Target, a GNAT family N-acetyltransferase from Kribbella: MTTPSTTPSTTPSTTPPTTPTVTLRPMTVTEFEAWKHRNAESFAAGMGPARGLGPEEAIEVAHREVDKLLPDGRDTDQHVIWTACDGDEPVGSLWITTKPRIPFVYGLEVDEQHRGKGYGRSIMLAGEEKCRRLGHRYLDLNVFGNNTTAINLYRSLGYTVTSQQMRKVL

Starting design, an 83-residue minibinder: MLEIYIRYKMLETDKFVFYVDVKAYVENKIATVILSLYFEDEEGEEFLYSTQLEIEDFEDSDIEDFEAYAKMLFYNYLTGKNI

The two are predicted to dock like this:
């Protein structure tokens, strides 16, 4: 049985036929601890070299700050942190805060061995559906201007720019 | 037009502090909210980054969310995360 339309989409660039299906589930304790450690490492790397902290002090500060943001760990109120799975295989994670009226994406990760396979798109689609089922009508995020891959992904998913800061090298 | 300004301290060590300034301009129940990240040490204060968002149907209770927005800007800037 087919529809009268000869194509299901009028936009040929945004809907690959093989986009993997991903489900989101709560992290296990082990997954959360590894994820939290990676987040502290990223925080330390962004802070330490530019701000005069040695690597040991930077990681100690970073762990303290992540713990302050997530005081009840994976059960912290108004933070939802999922493992993204293709079937039974973990492929990444999604972290959203629901503290503001419009939920915000804190982080999207695709595990290194799974990159380049469309999982970033699949994870975002799954997260959007979770937010829709919770009654949210919008989902916000911030992306840095040099992250062309992420910008292209979000535009293909229908995100629009609300503001931009721009710089020109003279 | 209603103007709201709050400075949040994000992180303080013996050597420095990070602040986020939240400035909101409210007109006809639409708030334009500008968030600005600053770093400060013994040599002074340095502007690092800013972003802007809009809150439709703004109510005073939305001010309670300003610190969450500030934390999001701070964390995203330092980690480079949001893909």
């Amino acid at each position: 049985m087919t529809t009268p339309s000869t194509t299901p989409s009028t936009t040929p660039s945004t809907t690959p036929p093989t986009t993997p299906t991903v489900t989101l589930r709560p992290m296990t304790v082990t997954e959360f601890e590894a994820w939290k450690h990676r987040n502290a490492e990223s925080f330390a790397a962004g802070m330490g070299p530019a701000r005069g902290l040695g690597p040991e002090e930077a990681i100690e500060v970073a762990h303290r700050e992540v713990d302050k943001l997530l005081p009840d760990g994976r059960d912290t109120d108004q933070h939802v942190i999922w493992t993204a799975c293709d079937g039974d295989e973990p492929v990444g994670s999604l972290w959203i805060t629901t503290k503001p009226r419009i939920p915000f994406v804190y982080g999207l990760e695709v595990d290194e061995q799974h990159r380049g396979k469309g999982y970033g798109r699949s994870i975002m689609l799954a997260g959007e559906e979770k937010c829709r089922r919770l009654g949210h009508r919008y989902l916000d995020l911030n992306v840095f201007g040099n992250n062309t891959t992420a910008i292209n992904l979000y535009r293909s998913l229908g995100y629009t720019v609300t503001s931009q800061q721009m710089r020109k090298v003279l | 037009m209603l103007e709201i300004y709050i400075r949040y301290k994000m992180l303080e060590t013996d050597k420095f502090v990070f602040y986020v300034d939240v400035k909101a301009y409210v007109e006809n129940k639409i708030a334009t909210v500008i968030l600005s990240l600053y770093f400060e040490d013994e040599e002074g204060e340095e502007f690092l980054y800013s972003t802007q968002l809009e809150i439709e149907d703004f109510e005073d209770s939305d001010i309670e969310d300003f610190e969450a927005y500030a934390k999001m800007l701070f964390y995203n800037y330092l980690t480079g995360k949001n893909i």

The binder's helix lies against a largely hydrophobic target surface formed by F43, L69, W95, F104 and Y106, with one end beside the basic loop of K99, P100 and R101. The binder's sheet reaches target M47, R51 and V61 on one side and F144 and S163 on the other, while its tail lies near N142 and N147.

Every structure and binding outcome here comes from prediction, and none was measured. Each variant is compared with the parent, the best design up to that point.

## Variant 1: E56A

E56A, in the binder's fourth strand, leaves predicted binding essentially unchanged. Position 56 hydrogen-bonds to target R101 through its backbone, which alanine does equally well. Binder D65 loses a hydrogen bond to the R101 backbone at no evident cost, and the parent stays.

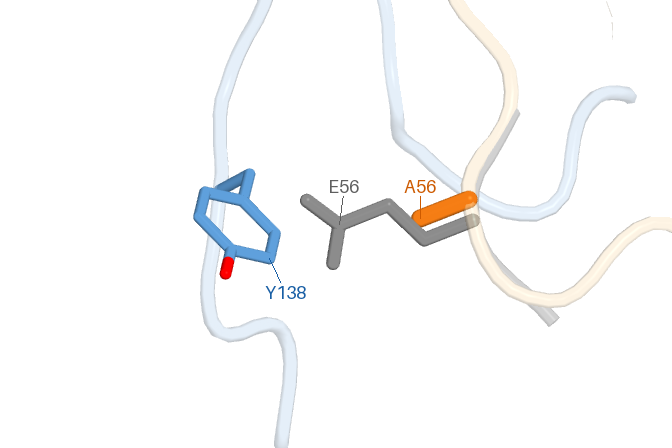
E56A near target Y138, with the old side chain in gray, the new one in orange and target residues in blue. Throughout, dashed lines are the polar contacts of just the one model drawn; the text counts only contacts that most of the models share.

## Variant 2: E56L

With E56L, the binder is predicted to bind about as well as the parent. The backbone bond to target R101 persists and leucine finds no new partner, suggesting that the side chain matters little here. E56 is retained.

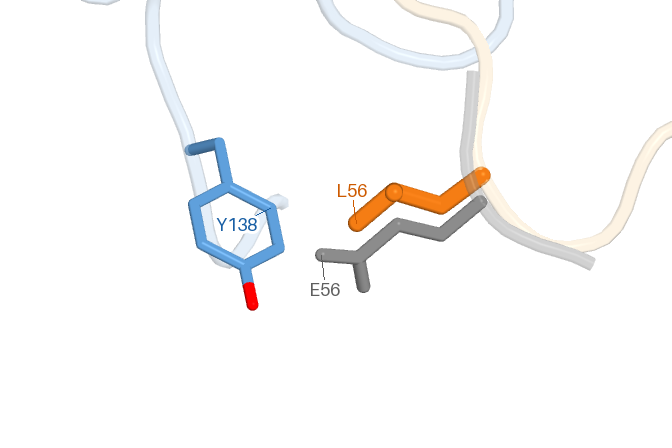
E56L, shown with target Y138.

## Variant 3: T79Q

T79Q, near the end of the binder's helix, is predicted to impair binding. Threonine rests against target S42 and F43, whereas the longer glutamine keeps only S42. Hydrogen bonds form elsewhere, but binder D65 loosens its hold on the basic loop and binder K81 loses its salt bridge to target E109. A compact side chain probably fits better, and T79 stays.

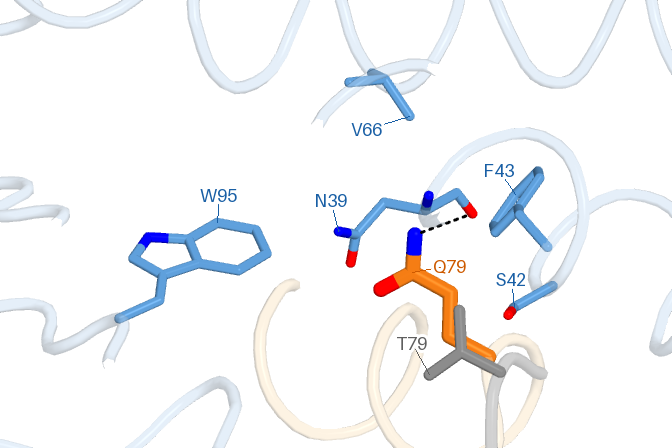
T79Q among target N39, S42, F43, V66 and W95.

## Variant 4: I55V

Shortening a fourth-strand side chain with I55V has no appreciable effect on predicted binding. Both residues only graze target R101, so the missing methyl group has little to give up. The substitution is not kept.

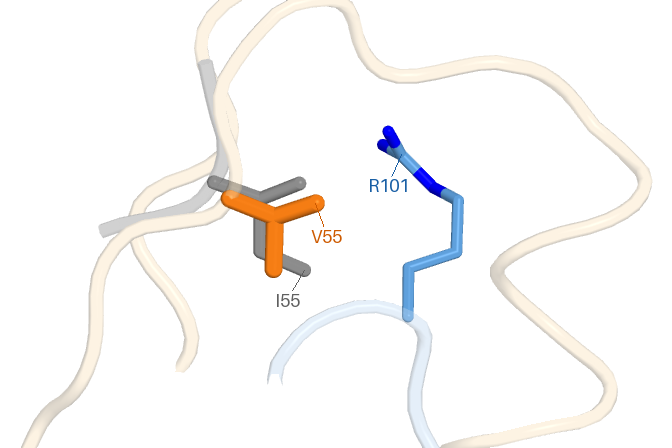
I55V beside target R101.

## Variant 5: Y75F

The Y75F variant, altered in the binder's helix, is predicted to bind more tightly. Tyrosine sits among target N39, F43, L69, W95 and Y106 and hydrogen-bonds to N39. Phenylalanine gives up that bond, keeps the packing and also reaches target V66.

Burying a hydroxyl costs its interactions with water, and in this mostly nonpolar pocket the bond to N39 may not repay that cost. This variant becomes the parent.

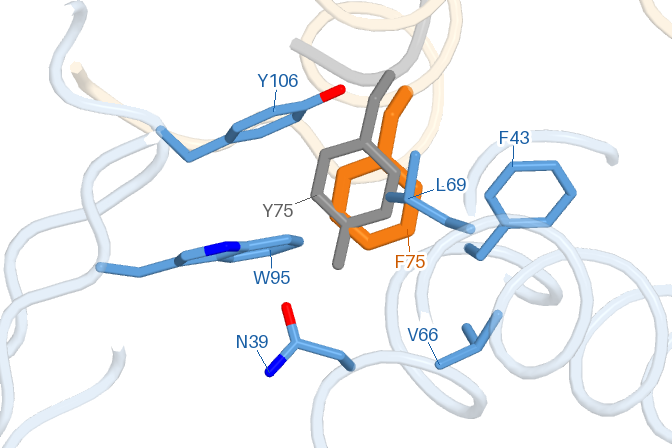
Y75F surrounded by target N39, F43, V66, L69, W95 and Y106.

## Variant 6: L11A

L11A, in the binder's first strand, is predicted to weaken binding. Leucine contacts target V61 and E65, but alanine reaches only E65. Binder F75 also loses touch with target V66, and new contacts elsewhere do not compensate. Leucine's nonpolar bulk seems needed to cover this part of the target, so it remains.

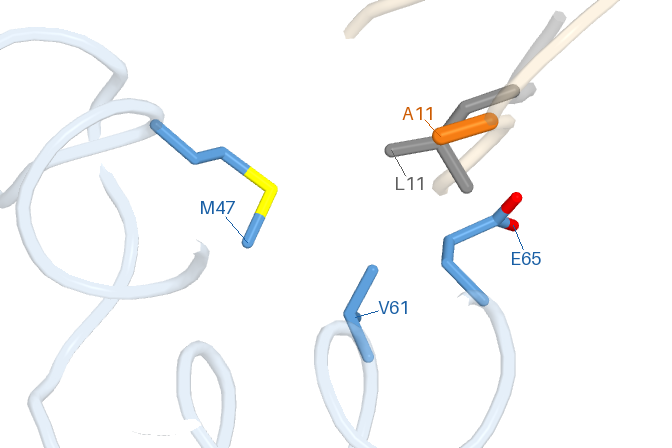
L11A with target M47, V61 and E65.

## Variant 7: M72V

Predicted binding improves with M72V, in the middle of the binder's helix. Both residues lie against target F104 and Y106, although a backbone hydrogen bond to Y106 disappears. Nearby, binder A68 gains contact with target P100, and binder Y69 with target F104.

Replacing flexible methionine with a shorter, branched side chain may let the helix settle more closely. M72V is carried forward alongside Y75F.

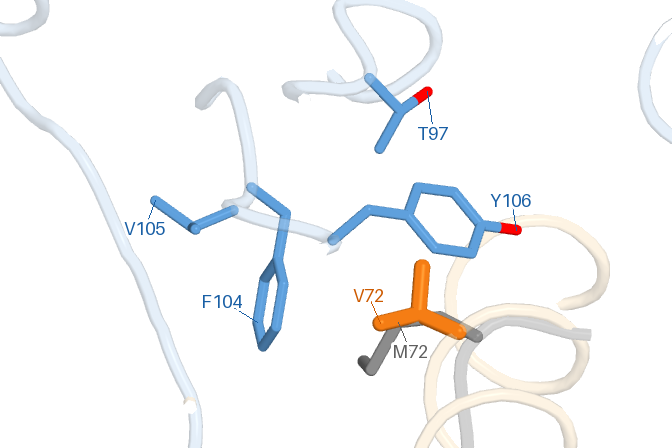
M72V facing target T97, F104, V105 and Y106.

## Variant 8: L53V

L53V, in the fourth strand, makes little difference to predicted binding. Leucine brushes target S163, and valine is just as marginal against target F104. Binder Q52 and D65 lose hydrogen bonds without an apparent penalty. The parent is unchanged.

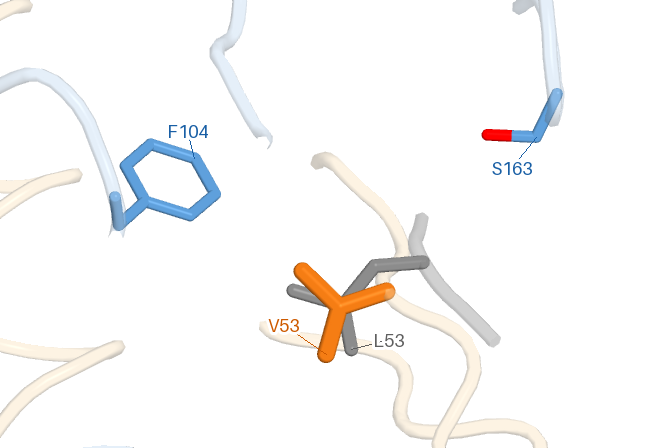
L53V with target F104 and S163.

## Variant 9: D65A

Removing a charge from the binder's helix with D65A leaves predicted binding about level. Aspartate forms a salt bridge with target K99, touches P100 and hydrogen-bonds to the R101 backbone. Alanine simply rests against K99 and P100. Exposed polar interactions compete with water, which may explain why these are dispensable. The parent keeps D65.

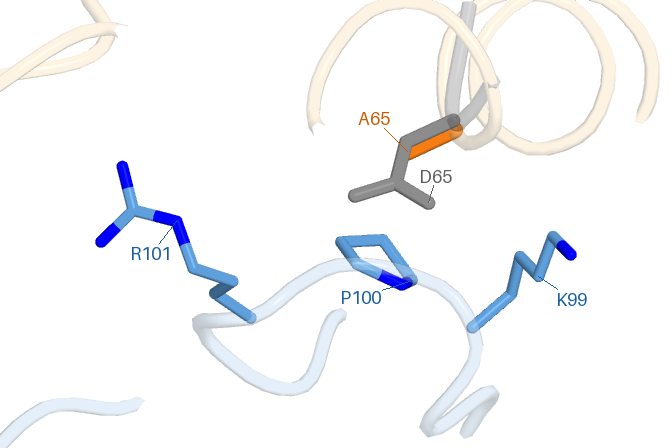
D65A at the target loop of K99, P100 and R101.

## Variant 10: D65E

The D65E variant is predicted to bind more weakly. Glutamate keeps contact with target P100 but loses both the K99 salt bridge and the bond to the R101 backbone. Alanine lost those too without harm, so the likelier problem is fitting a longer charged side chain against the loop. D65E is dropped.

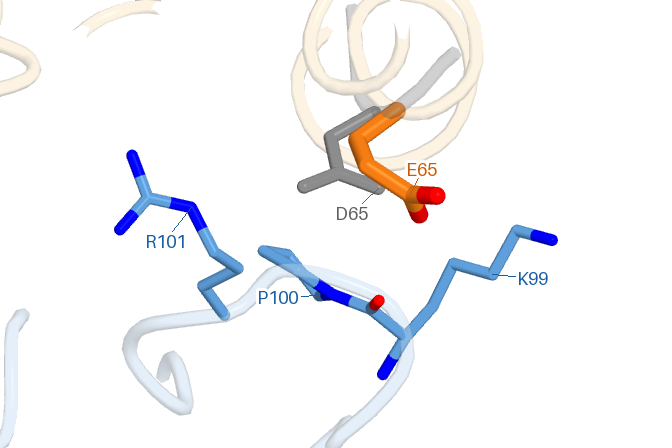
D65E next to target K99, P100 and R101.

## Variant 11: V72I

V72I is predicted to neither improve nor impair binding. Isoleucine keeps target F104 and Y106 and extends to T97, while binder A68 slips away from target P100. Either branched side chain appears to suit this aromatic surface, and valine stays.

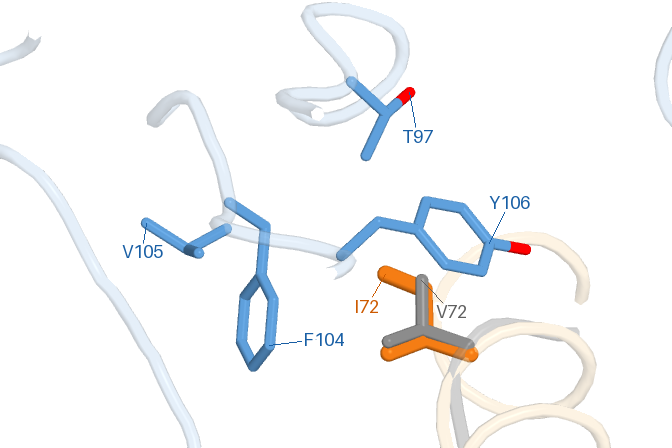
V72I against target T97, F104, V105 and Y106.

## Variant 12: F74Y

Adding a hydroxyl in the helix with F74Y gives much the same predicted binding. The ring still lies on target F43, and the hydroxyl bonds to target E65. Binder L11 loses contact with F43 as other contacts form. The extra hydrogen bond brings no net gain, so F74 is retained.

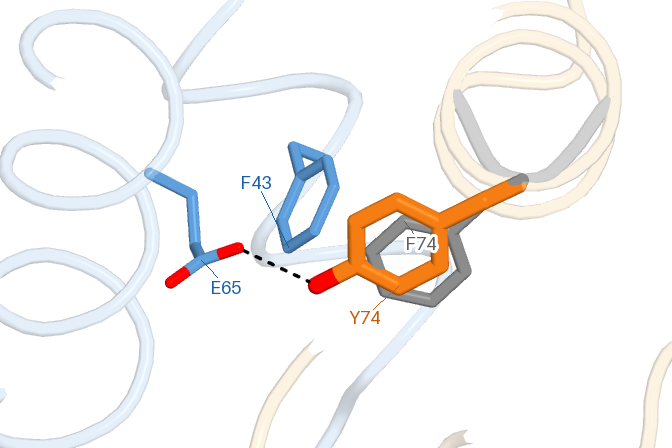
F74Y with target F43 and E65.

## Variant 13: T79Y

T79Y is predicted to impair binding severely. Tyrosine leaves target S42, keeps F43 and reaches N39 and W95, the very residues with which binder F75 now loses contact. The large ring seems to intrude on its neighbor's pocket. Together with T79Q, this points to limited room at position 79, and threonine stays.

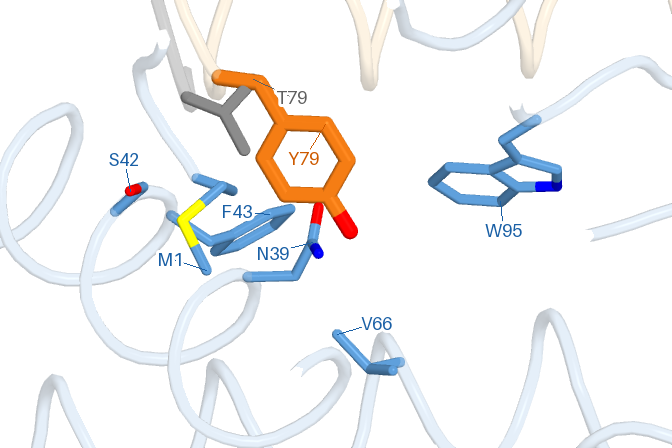
T79Y amid target N39, S42, F43, V66 and W95.

## Variant 14: N82H

In the binder's tail, N82H produces no clear change in predicted binding. In the parent, asparagine hydrogen-bonds to target N147. Histidine bonds to N147 through its backbone and touches target V105, apparently an even exchange. It is not adopted.

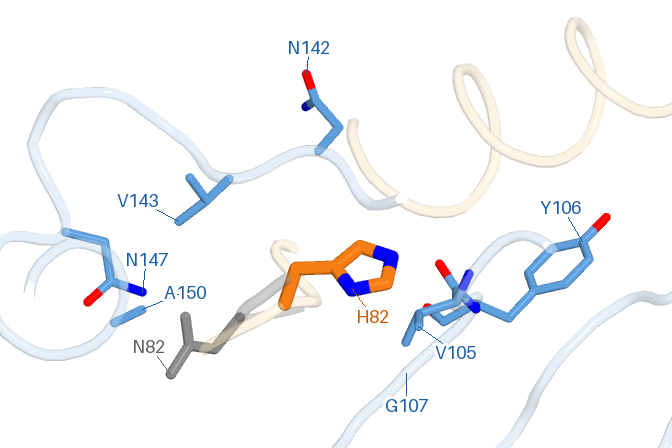
N82H near target V105, N142, V143 and N147.

## Variant 15: A68D

With A68D in its helix, the binder is predicted to bind more tightly. Aspartate preserves alanine's contacts with target K99 and P100 and adds a salt bridge to K99, which binder D65 relinquishes. Hydrogen bonds also appear from binder Q52 to target T162, binder E56 to target Y138, and binder Y69 to the backbone of target I102.

Position 68 may be the better place from which to pair with the lysine, though the surrounding bonds could share the credit. A68D joins Y75F and M72V in the parent.

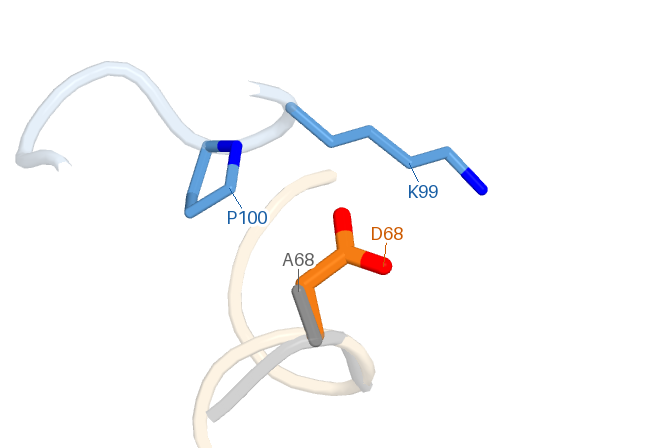
A68D beside target K99 and P100.

## Variant 16: K71E

Reversing a charge in the helix with K71E is predicted to weaken binding. Both side chains touch target L69, so the local contacts do not explain the result. Farther away, binder N76 loses its hydrogen bond to target N142, and binder I83 loses contact with target Y154. K71 remains.

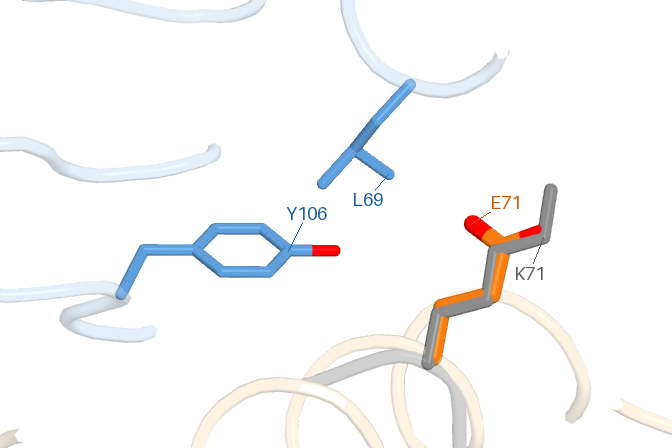
K71E with target L69 and Y106.

## Variant 17: L78H

The helix substitution L78H leaves predicted binding close to the parent's. Histidine lies against target F43 and M47, just as leucine does. Small gains and losses elsewhere appear to balance, and leucine is kept.

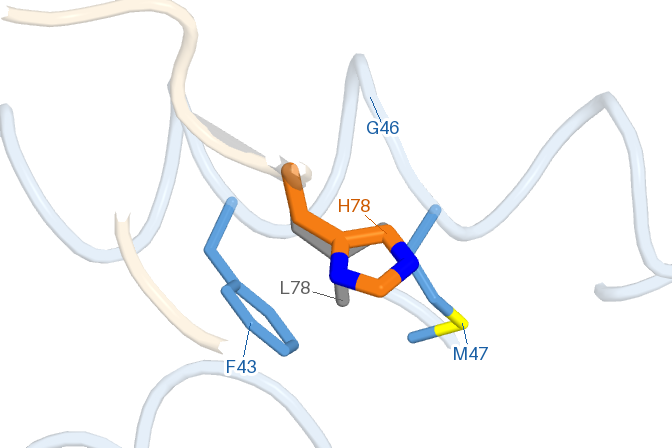
L78H facing target F43, G46 and M47.

## Variant 18: L78F

L78F is predicted to bind about as tightly as the parent. Phenylalanine adds target G46 to the F43 and M47 contacts, and binder E46 forms a salt bridge with target R51. As with histidine, binder L11 and I83 lose some packing. Position 78 seems to accept a ring without profiting from it, and the parent stands.

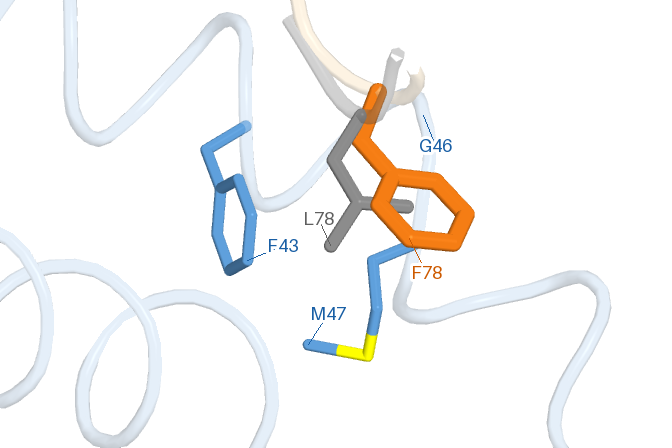
L78F against target F43, G46 and M47.

## The resulting design

The best design carries A68D, M72V and Y75F. It is predicted to bind much more tightly than the starting design, and its interface is modelled with confidence.

Final sequence: MLEIYIRYKMLETDKFVFYVDVKAYVENKIATVILSLYFEDEEGEEFLYSTQLEIEDFEDSDIEDFEDYAKVLFFNYLTGKNI

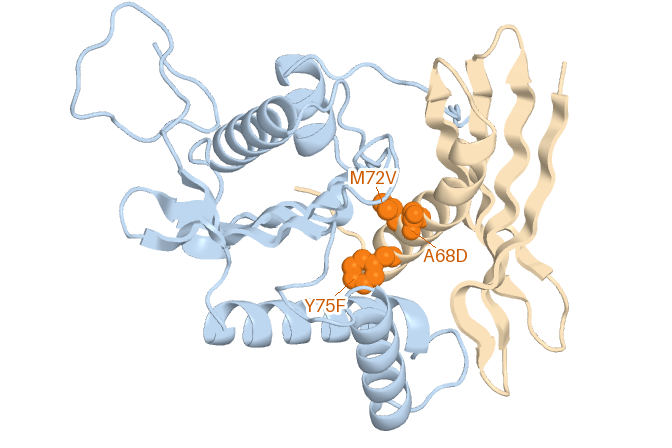
The final complex, with the target in pale blue, the binder in pale orange and the side chains that differ from the start as orange spheres.

## What this target wants

The predictions favor a closely fitted binder helix. Position 75 does better with phenylalanine than tyrosine in the pocket lined by target F43, V66, L69, W95 and Y106. Position 72 prefers valine or isoleucine against target F104 and Y106, position 79 a compact threonine against target S42 and F43, and position 68 an aspartate that can pair with target K99. On the binder's sheet, leucine at 11 covers target V61.

The substitutions predicted to impair binding, and so to avoid, are glutamine and especially tyrosine at 79, alanine at 11, and glutamate at 65 or 71. Binder positions 53, 55, 56, 74, 78 and 82 tolerate the substitutions tried, but an added contact or hydrogen bond there is not enough to improve predicted binding.